The starting design was a 90-residue minibinder modelled against an SseB N-terminal domain-containing protein from Acinetobacter. It lay with three strands across a largely helical face of the target, while a long loop reached over the neighbouring strands.

Target sequence: MSNPHLDALFQQAAENPENTPEFLKQLLLSDIYCLGLAQANGRIQFRMLQTEHGEQAIPFFLSSETIRADLGAGEPYMSMPARKLLEMTQGAILVLNPTSSYSKEFSADEIEFLLQAEFA

Starting binder sequence: MSKERIPLPLKVGNNSVYVIVEYDKEKDEWEPKLIFPFYKGPLKLRRSSSDDDEKAKLKIPEKYIAKIIGDELYIYDKNGNVVAKKKLNQ

Structure prediction before any mutation:
Amino acid sequence: MSNPHLDALFQQAAENPENTPEFLKQLLLSDIYCLGLAQANGRIQFRMLQTEHGEQAIPFFLSSETIRADLGAGEPYMSMPARKLLEMTQGAILVLNPTSSYSKEFSADEIEFLLQAEFA
Amino acid sequence: MSKERIPLPLKVGNNSVYVIVEYDKEKDEWEPKLIFPFYKGPLKLRRSSSDDDEKAKLKIPEKYIAKIIGDELYIYDKNGNVVAKKKLNQ
Repeated sequence: MSNPHLDALFQQAAENPENTPEFLKQLLLSDIYCLGLAQANGRIQFRMLQTEHGEQAIPFFLSSETIRADLGAGEPYMSMPARKLLEMTQGAILVLNPTSSYSKEFSADEIEFLLQAEFA
Repeated sequence: MSKERIPLPLKVGNNSVYVIVEYDKEKDEWEPKLIFPFYKGPLKLRRSSSDDDEKAKLKIPEKYIAKIIGDELYIYDKNGNVVAKKKLNQ
């Protein structure tokens, strides 16, 4: 089931920085969607994007509807807890909702900070 | 605890920027711990045919840099321009 609260919280944080903590708290409690396929050996092969500076970035989305609407109904994707994605991608760049009106790049330092943070 | 993390939500131009600074009570010192900017507009994402791969690149805005000088937080762009500052006595 998609989390409509999470999309709204993201927009609210992007519009007003006072809303950022609630977005991050709910993101870390939620499932998200990434482009990729589970392989037969149990590993996940993520689809990567390239930045204009040549860096590799892993896109993820707050809903599968965004993937279907923006990338096409046949685009392979999977859901997982957001915290698990962050754990699997330490040292990489993540890009949230790259096709939407608001987007957010997560640097390796931001990923590390989020994994250490306690949201009570 | 001797250290306290203090959120500083900022607007930098049109961008929402969430900053966390840390204050060490024993040393009376400040340190920036997180800059978390949001940027408007979609980044380009294209499912490629081979001929279009070079056109499908993401535009990621340049990152901000935080420094603390005295009791003030300074936010710089990549070119060294100050784009925001905030007094930390709050």

All structures and binding changes described here were predicted computationally, and none was confirmed by measurement.

On the binder's third strand, Phe38 nestled among the target's Phe10, Ala13, Ala14, Thr20, Phe23 and Lys104, with Phe36 and Leu34 extending the patch toward target Phe113. From the first two strands, the binder's Pro9, Lys11, Ser16 and Tyr18 covered the region around target Pro17. The long loop made backbone hydrogen bonds with the target's Ser101, Pro98, Gln50 and Glu52.

Once F36Y and K57M were introduced, the predicted interaction weakened. Binder Phe36 had rested against the target's Thr20, Leu24, Lys104, Phe106, Glu110 and Leu114, whereas the loop residue Lys57 only grazed target Gln50. The variant could not be placed reliably on the target. Tyrosine's hydroxyl may be hard to accommodate beside leucines, although the paired mutations left the cause open. Neither was kept.

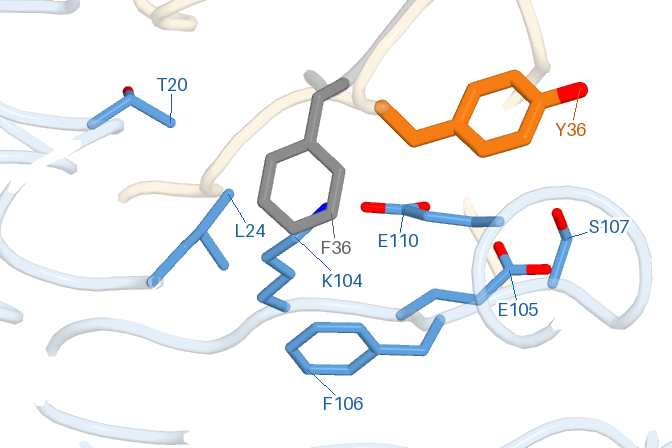
F36Y, with the old side chain in gray, the new one in orange and target residues, including Leu24, Lys104 and Glu110, in blue. Dashes in these pictures mark polar contacts in a single prediction; a bond that most other predictions lack is treated as absent in the text.

The S16N variant was set against the starting design, and its predicted binding was far inferior. On the binder's second strand, Ser16 had hydrogen-bonded to the backbone of target Ala13 while fitting against Ala14 and Pro17. With asparagine, no dependable arrangement of the complex emerged. A small hydroxyl can approach a backbone closely, and the larger amide probably could not fit the same space. Serine stayed.

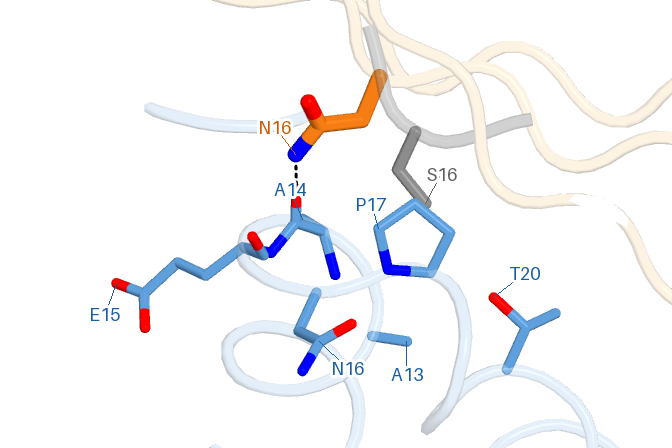
S16N beside target Ala13, Ala14 and Pro17.

L34A was classed as affinity-neutral in the prediction. Binder Leu34 had touched target Glu110 and Phe113, and alanine reached only Phe113. Meanwhile, binder Phe36 traded target Phe106 for Phe113, and binder Lys63 formed a salt bridge with target Glu55. These adjustments may have offset the smaller side chain, but the mutation was not adopted.

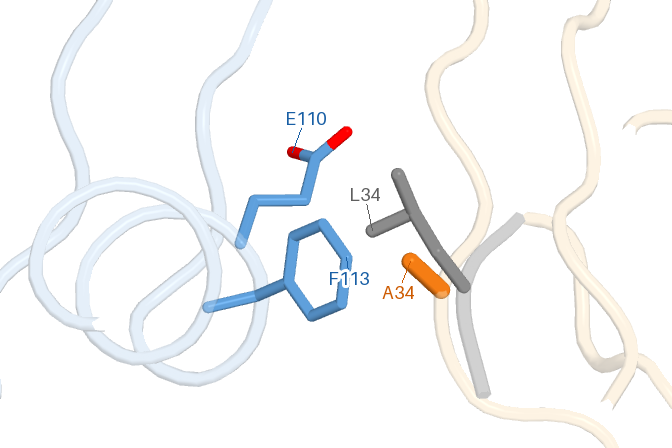
L34A with target Glu110 and Phe113.

The computed effect of L34I on binding was positive. Isoleucine retained leucine's contacts with target Glu110 and Phe113 and added Asp109. Binder Phe36 again switched from target Phe106 to Phe113, but since that had also happened with alanine, it was unlikely to explain the gain alone. Broader coverage of the target helix, perhaps helped by isoleucine's preference for strands, was a more plausible reason. This became the best design so far, and Ile34 was carried forward.

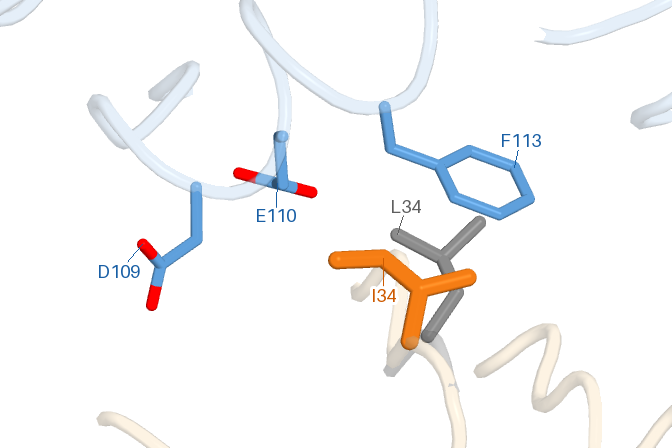
L34I with target Asp109, Glu110 and Phe113.

With A56F added, the modelled interaction remained about as strong. In the binder's long loop, Ala56 had made a backbone hydrogen bond with target Gln50. Phenylalanine instead leaned on target Leu49. A polar contact was apparently exchanged for a hydrophobic one of similar worth, and alanine was retained.

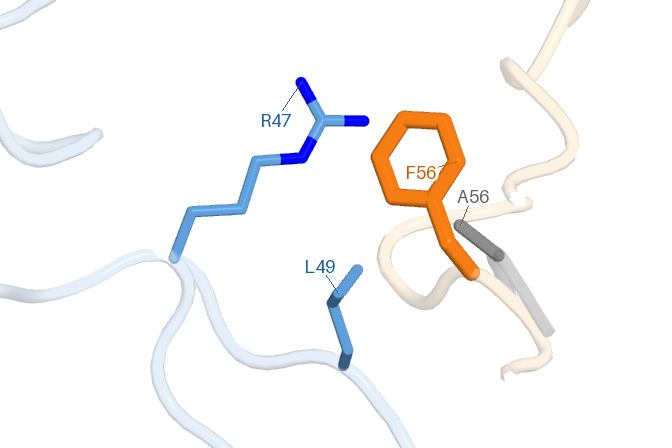
A56F near target Arg47 and Leu49.

Compared with the best design so far, the L43Q variant was essentially indistinguishable in predicted binding. The binder's loop residue Leu43 had lain against target Ser103. Glutamine made a backbone hydrogen bond with target Pro98 instead, and binder Phe36 picked up target Phe119. A bond between backbones needs no particular side chain, which may explain why a polar replacement was tolerated. It was not taken forward.

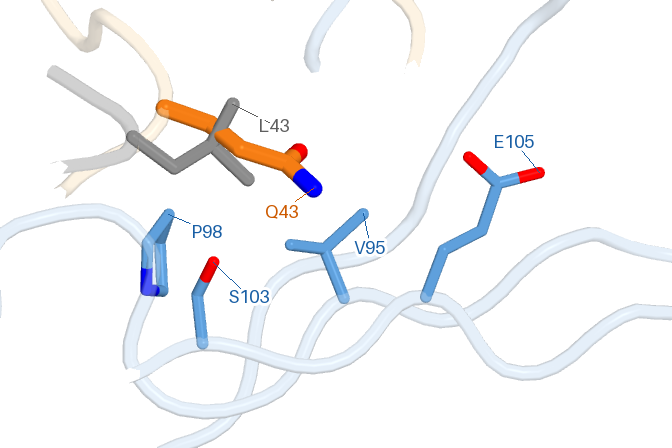
L43Q among target Val95, Pro98, Ser103 and Glu105.

Together, S16T and I34K were predicted to be strongly affinity-reducing. The model no longer settled on a clear binding geometry. Threonine kept the hydroxyl of binder Ser16 but added a methyl group close to target Ala13, Ala14 and Pro17. Lysine put a charge where binder Ile34 had covered target Phe113, albeit near the acidic Asp109 and Glu110. Crowding at position 16 would agree with the asparagine result, but either mutation could have been responsible, and both were dropped.

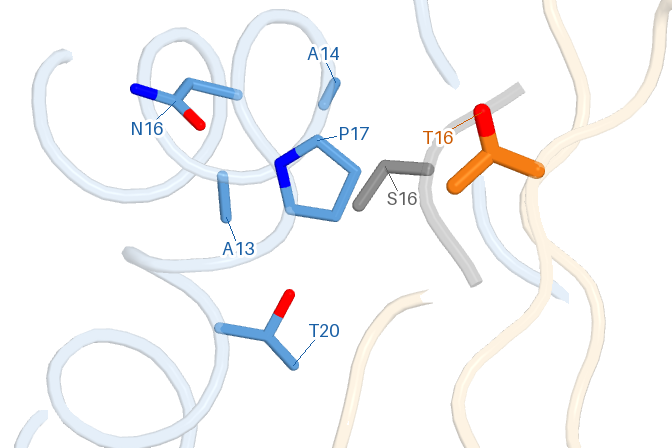
S16T beside target Ala13, Ala14 and Pro17.

The predicted effect of I34M on binding was neutral. Methionine met the same target residues as isoleucine: Asp109, Glu110 and Phe113. That an unbranched side chain did about as well suggested that hydrophobic coverage of this patch mattered more than branching. Ile34 remained in place.

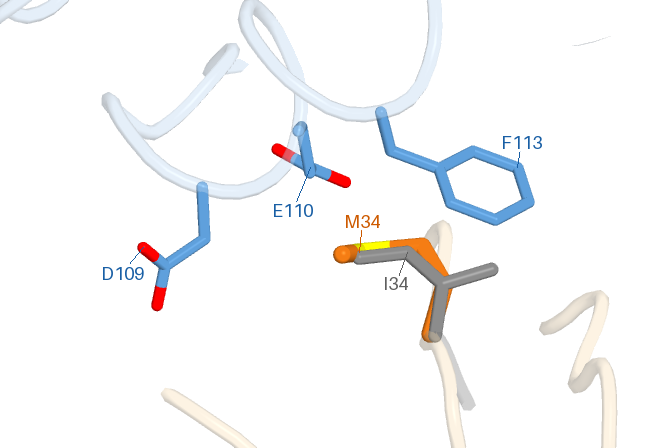
I34M with target Asp109, Glu110 and Phe113.

When F36Y and K40P were introduced, the computed interaction weakened sharply. Binder Phe36 had been surrounded by target Leu24, Lys104, Glu110, Phe113 and Leu114, and Lys40, at the end of the same strand, had lain along target Tyr102. The variant's position on the target was uncertain. Proline lacks both lysine's reach and a backbone NH, so it may have disturbed the strand. Both designs containing Tyr36 had now lost ground, though neither isolated it. The pair was discarded.

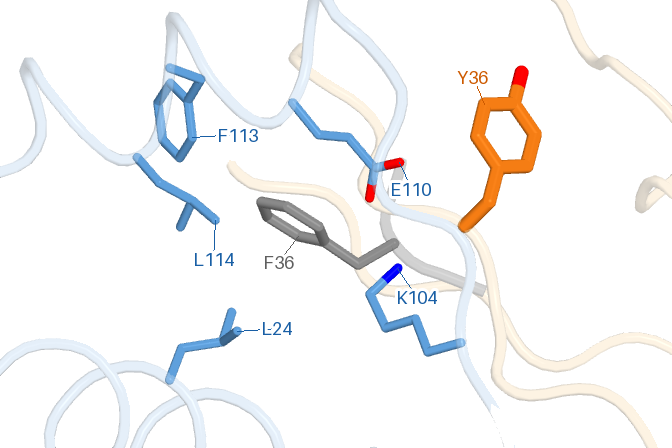
F36Y among target Leu24, Lys104, Glu110, Phe113 and Leu114.

The variant carrying L43R and L45F was set against the best design so far, and its expected binding was much the same. Arginine gave up binder Leu43's contact with target Ser103 and only brushed Pro98. Farther along the loop, phenylalanine kept binder Leu45's contacts with target Leu49 and Pro98 and added Leu71 and Thr99. A gain and a loss may have cancelled, or neither may have mattered much. Both leucines stayed.

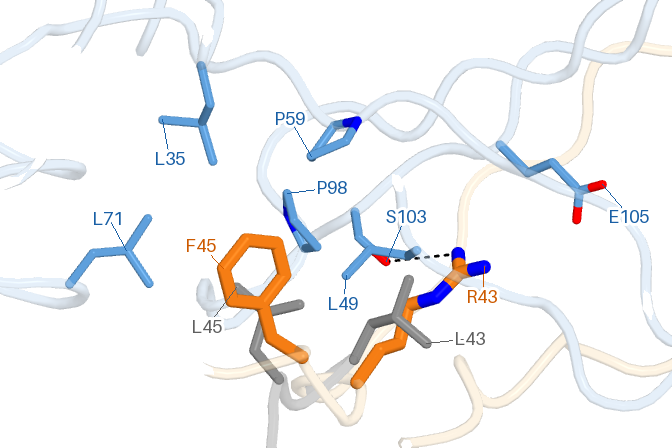
L43R and L45F near target Leu49, Leu71, Pro98 and Ser103.

The combination of K11R and Y39S was classed as affinity-reducing by prediction. On the binder's first strand, arginine reproduced Lys11's hydrogen bond to the backbone of target Glu15 and its contact with Pro17. On the third, Tyr39 had only skimmed target Ser101, Tyr102 and Ser103, and serine made a backbone hydrogen bond with Ser103. These contacts did not explain the decline. The aromatic ring might have supported the binder's own fold, but that was not tested separately. Neither mutation was retained.

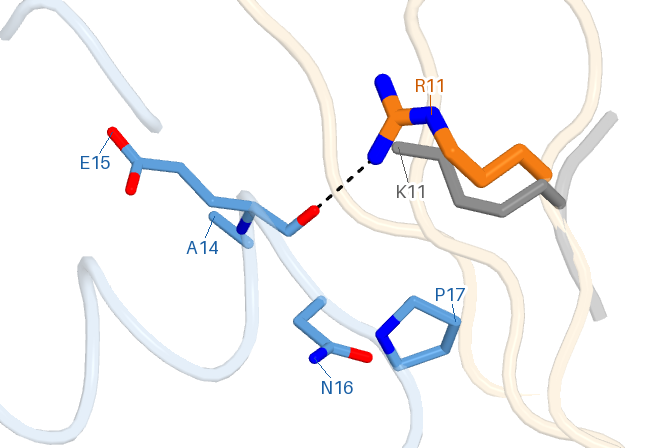
K11R next to target Glu15 and Pro17.

The modelled effect of F38Y with K40F on binding was strongly negative. Binder Phe38 had filled the largely nonpolar pocket lined by target Phe10, Ala13, Ala14 and Phe23, while Lys40 had contacted target Tyr102. No trustworthy complex was obtained for the variant. Burying a hydroxyl in that pocket would probably be costly, although a rigid ring in place of the flexible lysine could also have interfered. Both were set aside.

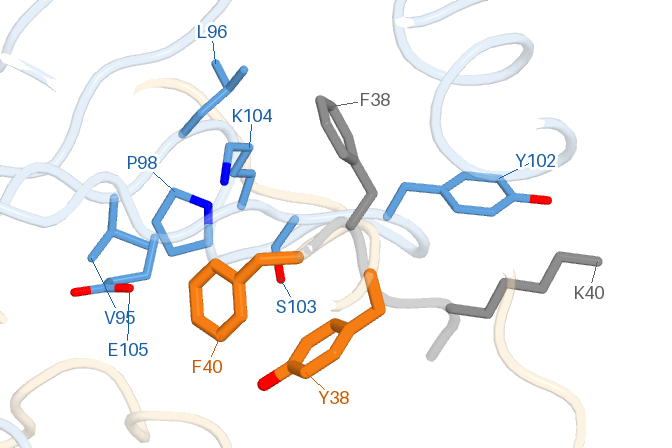
F38Y and K40F, with the variant laid onto the earlier design's pose, near target Tyr102, Ser103 and Lys104.

Once Y18F and K40Q were introduced, the predicted interaction became much weaker. Tyr18, on the binder's second strand, had covered target Thr20 and Pro21. Phenylalanine removed its hydroxyl, and glutamine removed the charge of binder Lys40 beside target Tyr102. How this variant would sit was unresolved. Every design replacing Lys40 had fared much worse, hinting that a long, positive side chain suited the tyrosine ring, but each had also carried another mutation. Tyr18 and Lys40 stayed.

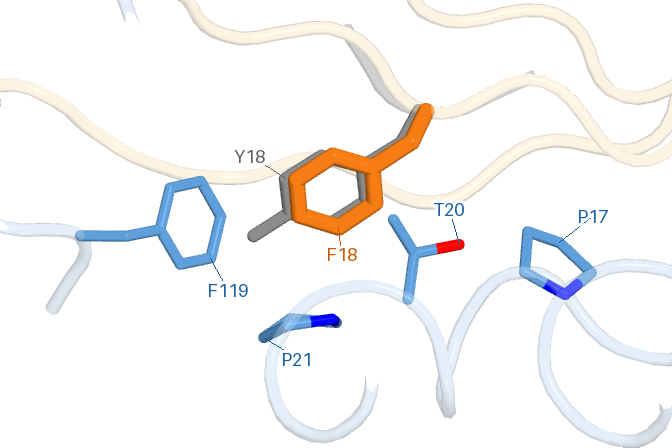
Y18F near target Pro17, Thr20, Pro21 and Phe119.

Against the best design so far, the variant with R46L and E54D was superior in predicted binding. Neither of these binder loop positions touched the target consistently, before or after. Elsewhere, binder Arg5 gained contact with target Phe113, and binder Ser16 added hydrogen bonds to the backbones of target Ala14 and Asn16. The benefit therefore seemed indirect, perhaps arising from a change in loop shape, and could not be assigned to either mutation. Both were carried forward alongside Ile34.

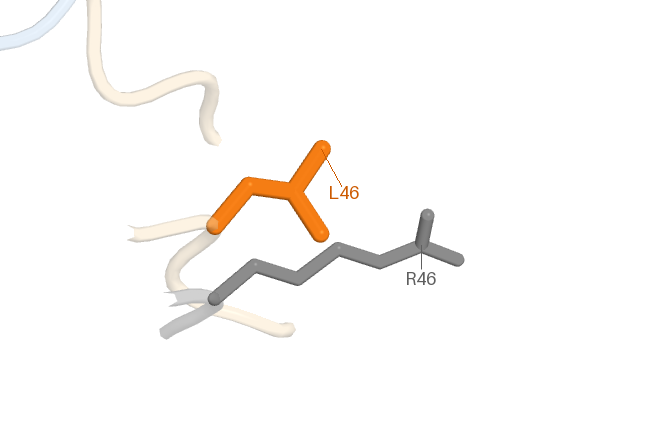
R46L, with no target residue close enough to be drawn.

I60P and K63R together were predicted to be strongly affinity-enhancing. In the binder's long loop, Ile60 had contacted target Thr51 and Glu105. Proline lay against Thr51, Glu52 and His53, while the neighbouring binder Pro61 took up the contact with Glu105. Binder Lys63 had scarcely reached target Glu105 and Ser107, but arginine formed salt bridges with Glu55 and Glu105. Proline may have stiffened the loop, and arginine's broad charged group is well suited to spanning carboxylates, though their contributions were not separated. Both joined the best design so far.

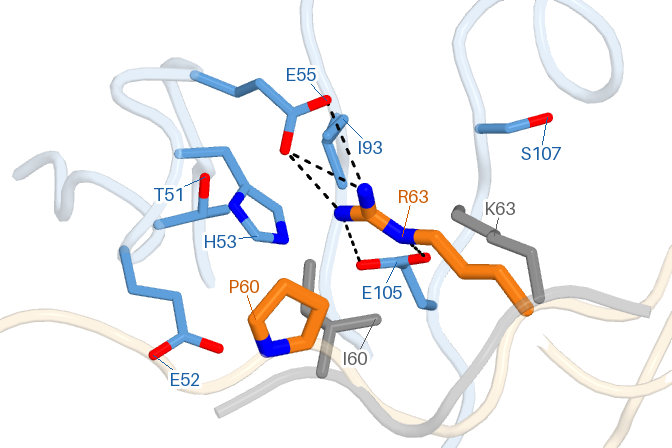
I60P and K63R with target Thr51, Glu52, His53, Glu55 and Glu105.

The computed effect of L10G on binding was strongly negative. Leucine and glycine alike made only glancing contact with target Pro17, although binder Lys33 lost its contact with target Phe113. Direct interactions thus explained little. Glycine favors strands poorly and leaves a gap where a side chain was, so it may have loosened the first strand, which presented binder Pro9 and Lys11 to the target. Leucine was kept.

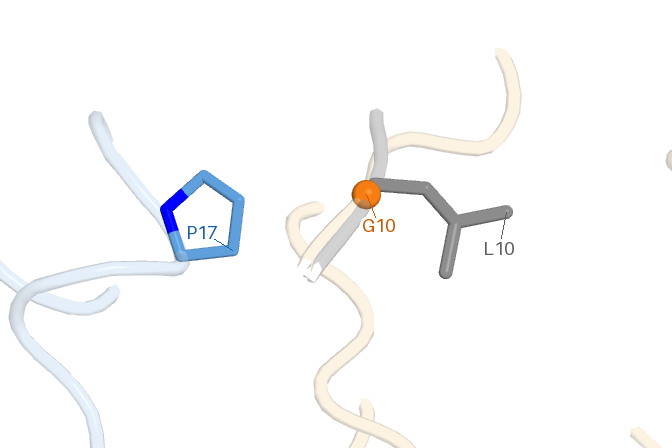
L10G beside target Pro17.

The best design overall carried L34I, R46L, E54D, I60P and K63R. Its modelled interface was confident, and its predicted binding was far better than that of the starting design.

Final binder sequence: MSKERIPLPLKVGNNSVYVIVEYDKEKDEWEPKIIFPFYKGPLKLLRSSSDDDDKAKLKPPERYIAKIIGDELYIYDKNGNVVAKKKLNQ

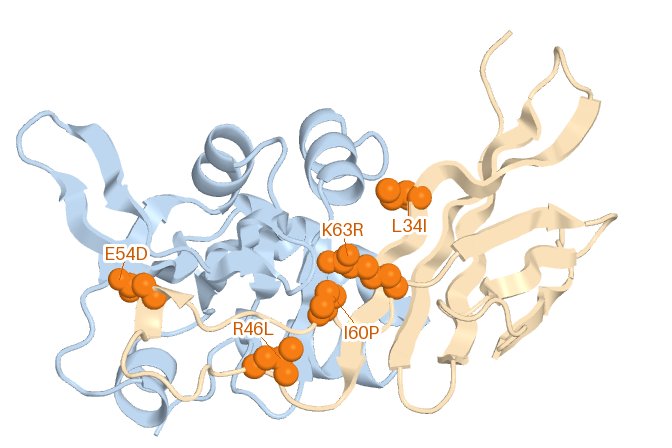
The whole final complex, with the target in pale blue, the binder in pale orange and side chains that differ from the start as orange spheres.

For this target, the predictions favored a hydrophobic strand across the helical face. Binder Phe38 filled the pocket by target Phe10 and Phe23, Phe36 lay against target Leu24 and Leu114, and isoleucine or methionine at position 34 covered target Asp109, Glu110 and Phe113. They also favored a small serine at binder position 16, bonded to the target backbone at Ala13 and Ala14. In the loop, the favored combination was binder Pro60 against target Thr51 to His53, with Arg63 bridging target Glu55 and Glu105. Leu46 and Asp54 helped as a pair for less obvious reasons, while positions 43, 45 and 56 tolerated the replacements tried.

The clearest things to avoid, according to the predictions, were asparagine at binder position 16 and glycine at position 10. Evidence from paired mutations also argued, less firmly, against tyrosine at 36 or 38, threonine at 16, lysine at 34, the K11R and Y39S combination, and replacing Tyr18 or Lys40.